The starting design was an 81-residue minibinder that sat with its first and third helices against nitrilotriacetate monooxygenase component B from Comamonadaceae.

Target sequence: MEPGFDARDLRKAFGRFATGVTVVTTLLPDGQRIGVTANSFTSVSISPPLISWNYRREALGLAAFLQAPHFAVHVLGQHQLHLSPQFASPVADRFVGVELETGFGGVPLIKDCAATFECCQWSTVDAGDHVILLGQVLRYMHSDAPPLVFHAGGYLQWPQAQCA

Starting binder: QNLFDDFEDEADAEFFIQALKAYAERAPDLSPSKRKRYLEIADEFEEFFESNDAEDYSFEELEKFADAFLKVVRDEDDDEQ

Predicted starting complex, target first:
Amino acid sequence: MEPGFDARDLRKAFGRFATGVTVVTTLLPDGQRIGVTANSFTSVSISPPLISWNYRREALGLAAFLQAPHFAVHVLGQHQLHLSPQFASPVADRFVGVELETGFGGVPLIKDCAATFECCQWSTVDAGDHVILLGQVLRYMHSDAPPLVFHAGGYLQWPQAQCA
Amino acid sequence: QNLFDDFEDEADAEFFIQALKAYAERAPDLSPSKRKRYLEIADEFEEFFESNDAEDYSFEELEKFADAFLKVVRDEDDDEQ
Repeated sequence: MEPGFDARDLRKAFGRFATGVTVVTTLLPDGQRIGVTANSFTSVSISPPLISWNYRREALGLAAFLQAPHFAVHVLGQHQLHLSPQFASPVADRFVGVELETGFGGVPLIKDCAATFECCQWSTVDAGDHVILLGQVLRYMHSDAPPLVFHAGGYLQWPQAQCA
Repeated sequence: QNLFDDFEDEADAEFFIQALKAYAERAPDLSPSKRKRYLEIADEFEEFFESNDAEDYSFEELEKFADAFLKVVRDEDDDEQ
């Protein structure tokens, strides 16, 4: 019944689906800022306005996102390519050099993104080795910034975006 | 501690290495020296995870990679002053 697939090869197959890149942020009650790069963002509903993203069930960051009443999803522009590895990195302070604003619930917001969705928890769904986190959008913004696109382990860059 | 806890899965290491290599290779606004340093860090980090049993490496070794990465982010050289 269980197929016994090679997990690394399955991840490569998943990676054939091109995605945007997001950074999801939150603030713990003790003031600690948490941020993580993710590419599992999906719009879910207009009424009510819902989005979802997936997080590994075993990751320590899950407890932070479940504990905090608010979080923010930042759709990165291609000019923010450097943030993708930074918020995936093993550093203690992933926010180094990042220009921030204060969002709903004190959540750190990354400026100049292609879109930002400030959310409260709506629901969670256990999904194997991940949890699907649904957020209700409380406030949002978007811009014409060319988005950062991730595909098959690489990023797409538009030469025209570099003319600026 | 937080570094190890956030980075124990082979998939987490693979994603960071992949993302950093792709960024360093493709970013148009990256100086040649910064590009070189990011690629070196990614290669060293990859070797670290491929050649280790996880028990043999200390928090200090992971902290060295984190510090090297942060120095490049801040536009500092990897070397001492």

The two helices, along with the binder's opening loop, gathered around the target's Pro85 to Val91 stretch, where a helix runs out into a loop. Nearby, acidic binder residues formed salt bridges with the target's Arg8, Arg11 and Arg56. Every structure and outcome here was computed, and none was measured at the bench. Each trial mutated the incumbent, meaning the best design so far, and was judged against it.

The first trial, A66V, enlarged a third-helix alanine that rested on the target's Val91. Predicted affinity for the target was reduced. The variant could not be placed with confidence, so there were no new contacts to inspect. Valine branches close to the backbone, and it may have crowded this spot or suited the helix less well.

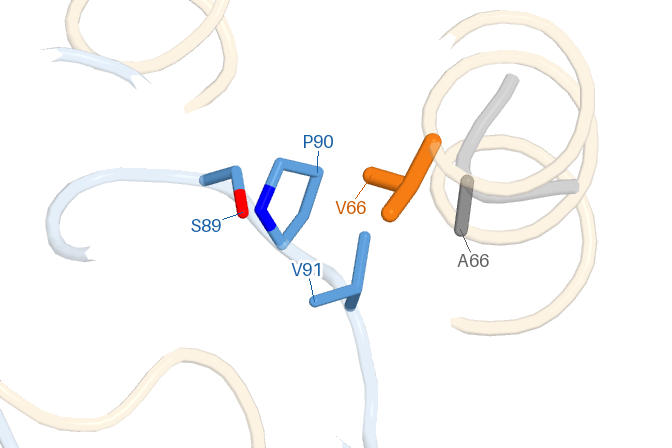
A66V laid onto the earlier pose near target Ser89, Pro90 and Val91, with the old side chain gray, the new one orange and target residues blue. These views use one predicted model apiece and draw its polar contacts as dashes; the text counts only contacts that most of the models share.

F15V replaced a first-helix phenylalanine that lay against the target's Thr37, Ala88 and Phe150. The change seemed to hurt predicted binding. No reliable pose emerged, but valine was probably too short to fill the space the ring had occupied.

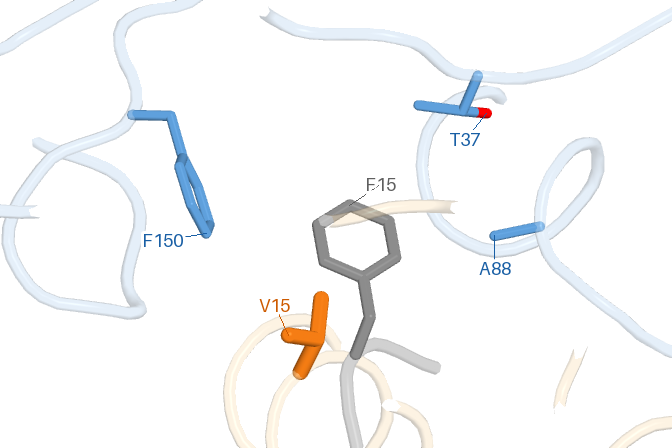
F15V beside target Thr37, Ala88 and Phe150.

The next trial paired F7Y with D12S. The binder's Phe7, in the opening loop, touched target Pro90, while its Asp12, in the first helix, formed a salt bridge with target Arg56. In a word, the prediction was better, and both mutations were carried forward. The pose shifted, with Tyr7 meeting target Ser89 as well as Pro90, and Ser12 only grazing Arg56. That salt bridge was apparently dispensable, though neither mutation could be credited alone.

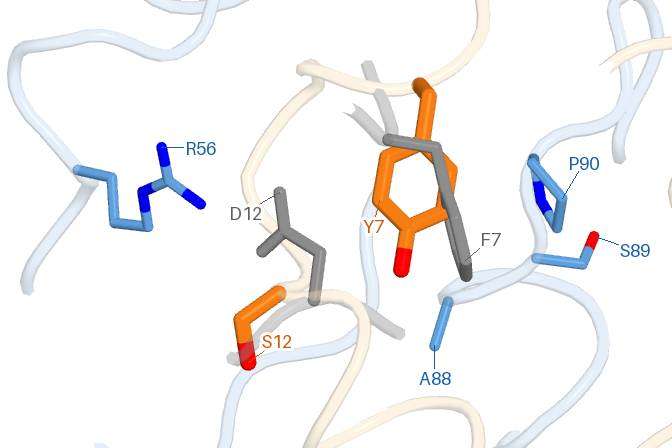
F7Y and D12S with target Arg56, Ala88, Ser89 and Pro90.

F16L altered a first-helix ring that spread across the target's Pro85, Ala88, Ser89 and Pro90. Modelled affinity was sharply reduced, and no trustworthy pose remained. Leucine is hydrophobic too, but aromatic faces pack particularly well against prolines, so the loss of that flat surface was a likely cause.

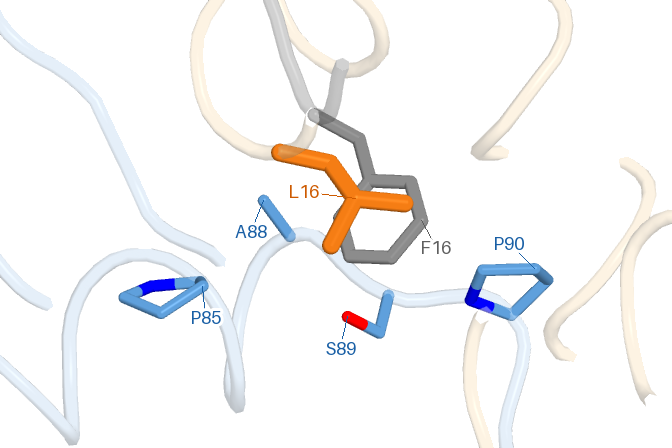
F16L among target Pro85, Ala88, Ser89 and Pro90.

R26Q changed a first-helix arginine that only brushed the target's Tyr155, Leu156 and Gln157. This seemed to help computed binding, and the variant became the incumbent. Gln26 lay against target Tyr155 and hydrogen-bonded to its backbone, while binder Phe4 gained contact with target Val91. The shorter, neutral amide may have settled onto this loop more readily than a long, charged side chain.

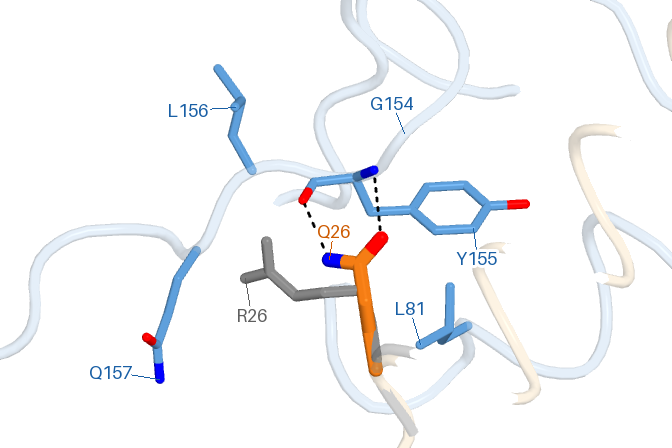
R26Q near target Leu81, Gly154, Tyr155, Leu156 and Gln157.

D6Y replaced an opening-loop aspartate that touched target Ala59 and Leu60 and hydrogen-bonded to the backbone of Leu60 and Gly61. The predicted effect was best summed up as neutral, so the incumbent stayed. Tyr6 merely skimmed target Ile34, Tyr55, Gly61 and Arg94. Binder Phe4 traded target Pro90 and Val91 for Leu28, and binder Leu3 left target Arg94. The loop perhaps had several arrangements of similar worth.

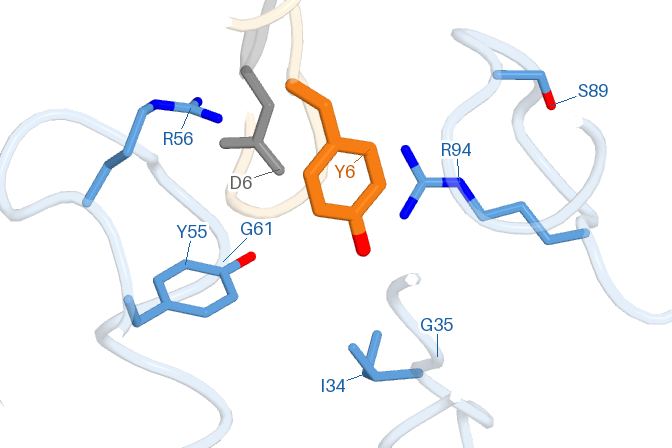
D6Y with target Ile34, Gly35, Tyr55, Arg56, Gly61, Ser89 and Arg94.

A19G removed a first-helix methyl group that sat on the target's Pro85. Predicted affinity improved, and the mutation was kept. Gly19 made only faint contact with target Leu81, Pro85 and Tyr155. Elsewhere, binder Tyr7, Glu10 and Glu14 gained packing against target Ala88, Arg11 and Phe150, respectively. Salt bridges from binder Asp9 to target Arg56 and binder Glu14 to target Arg11 disappeared, as did binder Leu3's contact with target Arg94. Glycine usually costs a helix stability, but here the extra room may have let neighbouring residues seat better.

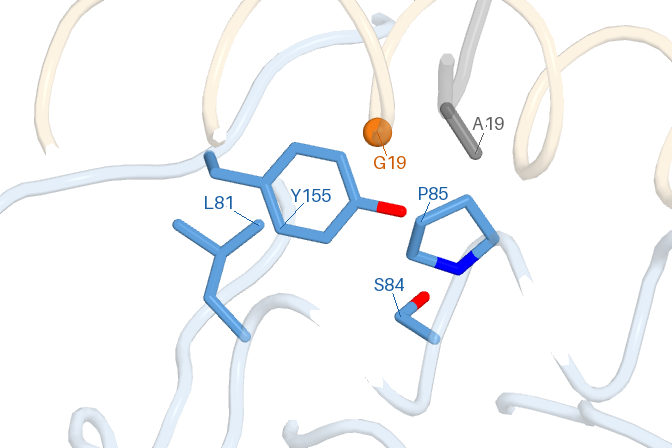
A19G facing target Leu81, Ser84, Pro85 and Tyr155.

D6S returned to the loop aspartate, which by now only grazed target Leu60. The change seemed to do nothing for predicted binding and was set aside. Ser6 held no lasting contact with the target, consistent with a position that contributed little.

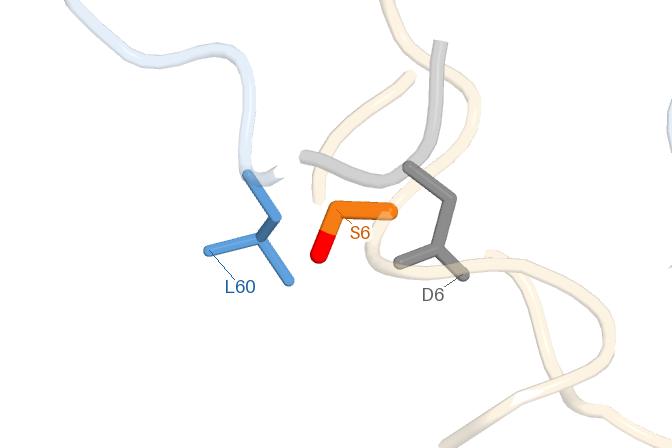
D6S near target Leu60.

E76S removed a charge from the loop after the third helix, where the glutamate had no regular partner on the target. In a word, the computed result was neutral, and the incumbent stood. Ser76 found no partner either, presumably because it lay too far from the interface.

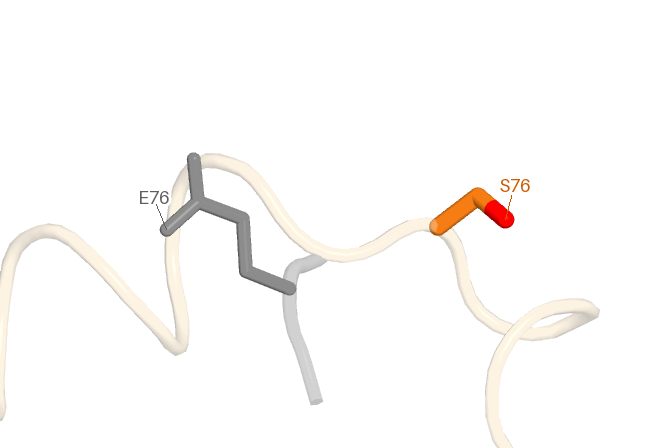
E76S, with the old binder laid onto the new pose and no target residue close enough to draw.

F15M put a flexible chain in place of the ring that now contacted target Thr37, Ala38, Asn39 and Phe150, at a residue whose backbone hydrogen-bonded to target Tyr155. Expected affinity was reduced. Met15 kept that bond and touched target Val21, Thr37 and Phe150, but lost Ala38 and Asn39. Binder Tyr23 gained target Leu81, while binder Glu14 lost target Phe150. Taken with the valine result, this suggested that the site favored a broad ring over hydrophobicity alone.

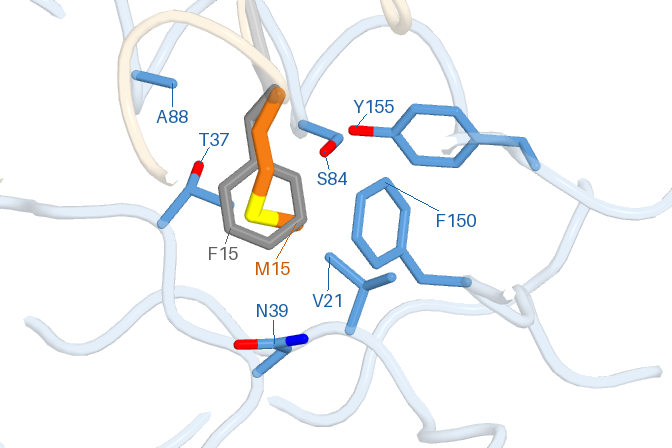
F15M among target Val21, Thr37, Asn39, Ser84, Ala88, Phe150 and Tyr155.

E8Y changed an opening-loop glutamate that scarcely reached target Arg56. It appeared to make no real difference to modelled binding and was not kept. Tyr8 lay against target Ser89 and Pro90 and hydrogen-bonded to the backbone of Ala88, and binder Gln26 gained packing against target Gln157. However, binder Tyr7 lost its own bond to Ala88 and its packing against Ala88 and Ser89. One tyrosine had apparently just taken over the other's job.

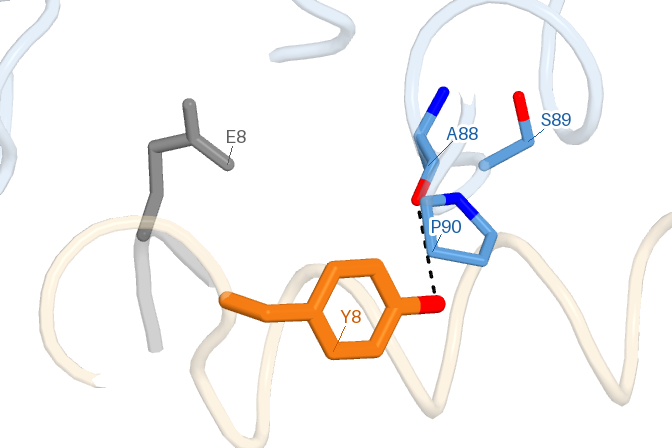
E8Y by target Ala88, Ser89 and Pro90, with the old binder laid onto the new pose.

A66G and D75S came together. Binder Ala66 rested on target Pro90 and Val91, whereas Asp75, in a binder loop, had no consistent target contact. The prediction came out neutral, and neither was retained. Gly66 only brushed those two target residues, and Ser75 stayed clear. Unless the mutations offset each other, position 66 tolerated losing its methyl better than growing into valine.

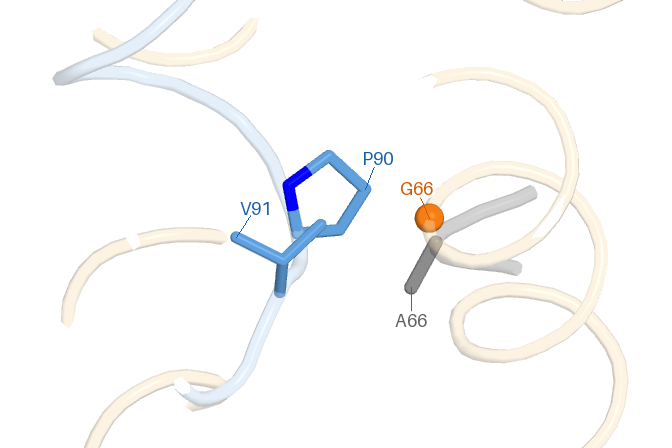
A66G beside target Pro90 and Val91.

F15L substituted a branched aliphatic side chain for the ring lying against target Thr37, Ala38, Asn39 and Phe150. Predicted affinity fell steeply. Of those partners Leu15 kept only Phe150, although its backbone bond to target Tyr155 survived. New contacts from binder Asp5, Gln18 and Tyr23 to target Leu60, Tyr155 and Leu81, respectively, did not compensate. Leucine probably lacked the reach and flatness to span the site.

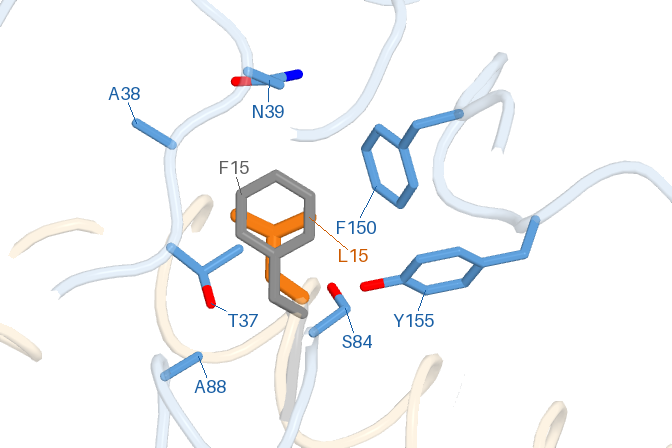
F15L among target Thr37, Ala38, Asn39, Ser84, Ala88, Phe150 and Tyr155.

E8P placed a rigid proline at the loop position that lightly touched target Arg56. The change seemed to leave computed binding where it was, and the incumbent remained. The pose shifted, Pro8 grazed target Pro90, and binder Tyr7 lost its hydrogen bond to target Ala88 and its packing against Ala88 and Ser89. Those tyrosine contacts therefore looked less than essential.

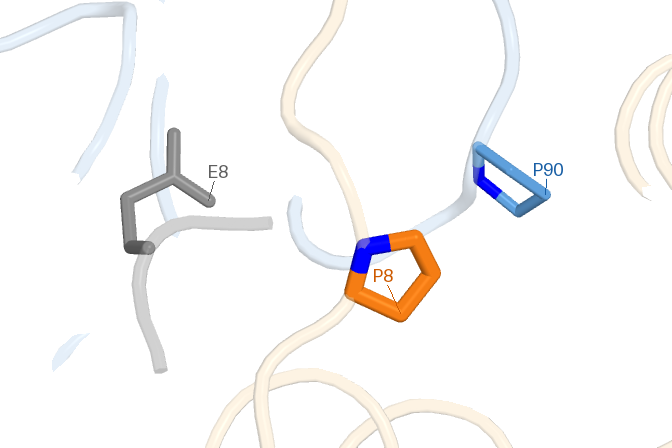
E8P near target Pro90, with the old binder laid onto the new pose.

Q18S was combined with A66G. Gln18, in the binder's first helix, skimmed target Gly153 and Tyr155, and binder Ala66 sat against target Pro90 and Val91. Neutral was the word for this prediction, and the pair was dropped. Ser18 hydrogen-bonded to the backbone of Gly153, while Gly66 kept only faint contact with its partners. A small gain may have cancelled a small loss, or neither may have mattered.

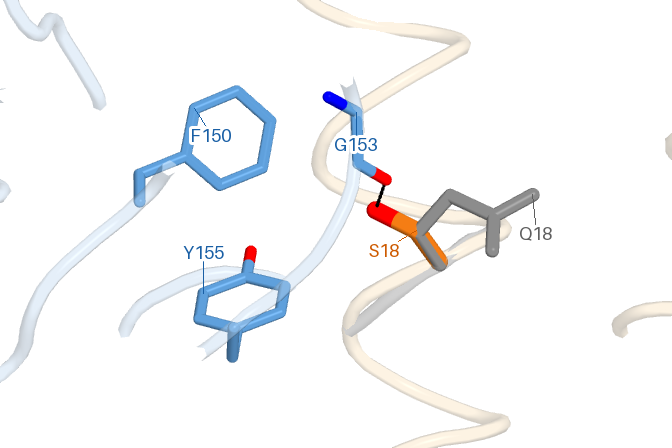
Q18S with target Phe150, Gly153 and Tyr155.

S58T and V73L altered a loop serine with no persistent target contact and a third-helix valine that just reached target Gln86 and Val96. Modelled affinity was essentially unchanged, so neither was adopted. Thr58 stayed out of contact. Leu73 settled against Gln86 and Val96, but binder Leu70 and Arg74 both lost Val96, suggesting that packing had merely been redistributed.

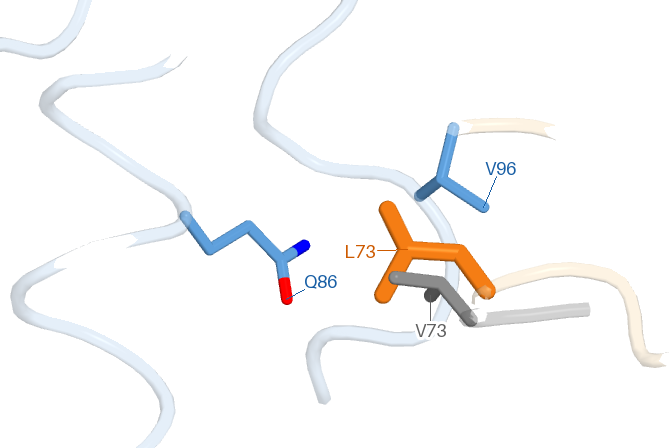
V73L beside target Gln86 and Val96.

F15M was then paired with L62V. Binder Phe15 still lay against target Thr37, Ala38, Asn39 and Phe150, and Leu62, in the third helix, touched target Pro90. The pair seemed to hurt predicted binding badly. Met15 exchanged target Ala38 for Val21 and kept its other contacts, while Val62 still met Pro90. Binder Leu3, Asp5 and Tyr23 picked up target Ala92, Leu60 and Leu81, respectively. Since F15M alone had cost less, L62V probably added to the damage, although the contacts did not show how.

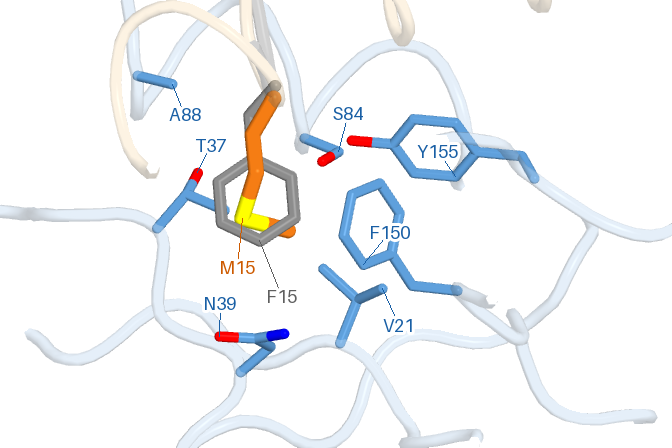
F15M in the double mutant, with target Val21, Thr37, Asn39, Ser84, Ala88, Phe150 and Tyr155.

L20V shortened a first-helix leucine that leaned on target Pro85. The prediction, in short, was far worse. Val20 still touched Pro85, but binder Phe16 lost target Ala88 and Pro90, and binder Tyr7 lost its hydrogen bond to Ala88. Binder Glu14, Gln18 and Glu63 gained target Gly153, Tyr155 and Pro90, respectively. Valine may have changed how the helix sat, drawing Phe16 off part of its site.

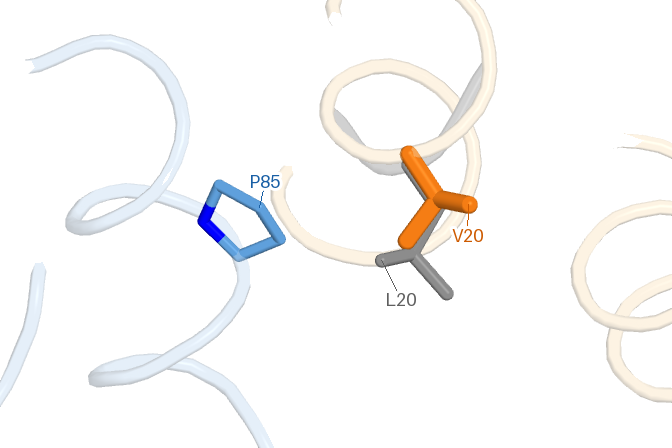
L20V against target Pro85.

The best design overall was therefore the one carrying F7Y, D12S, A19G and R26Q, which was predicted to bind far better than the start and had a confidently modelled interface.

Final binder: QNLFDDYEDEASAEFFIQGLKAYAEQAPDLSPSKRKRYLEIADEFEEFFESNDAEDYSFEELEKFADAFLKVVRDEDDDEQ

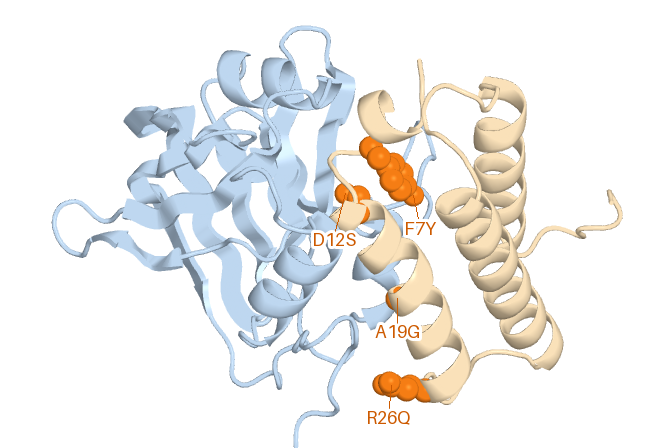
The whole final complex, with the target pale blue, the binder pale orange and side chains that differ from the start as orange spheres.

Against this target, the predictions favored a binder that enclosed the target's Pro85 to Val91 stretch in closely fitting hydrophobic side chains. The first helix was the most demanding part. It called for phenylalanine at 15 to span target Thr37 to Asn39 and Phe150, phenylalanine at 16 to cover target Pro85, Ala88, Ser89 and Pro90, and leucine at 20 against Pro85. The binder's third helix completed the grip through Leu62, Phe69, Leu70 and Arg74, the last three never varied, with a small residue preferred at 66.

Around that core, the predictions favored glycine at binder position 19, tyrosine at 7 together with serine at 12, and glutamine at 26, which in the final model hydrogen-bonded to target Gln157. Binder loop positions 6, 8 and 76 tolerated the substitutions tried, and several starting salt bridges appeared expendable. The changes to avoid were aliphatic replacements for the binder's Phe15 or Phe16, and valine at 20, 66 and probably 62.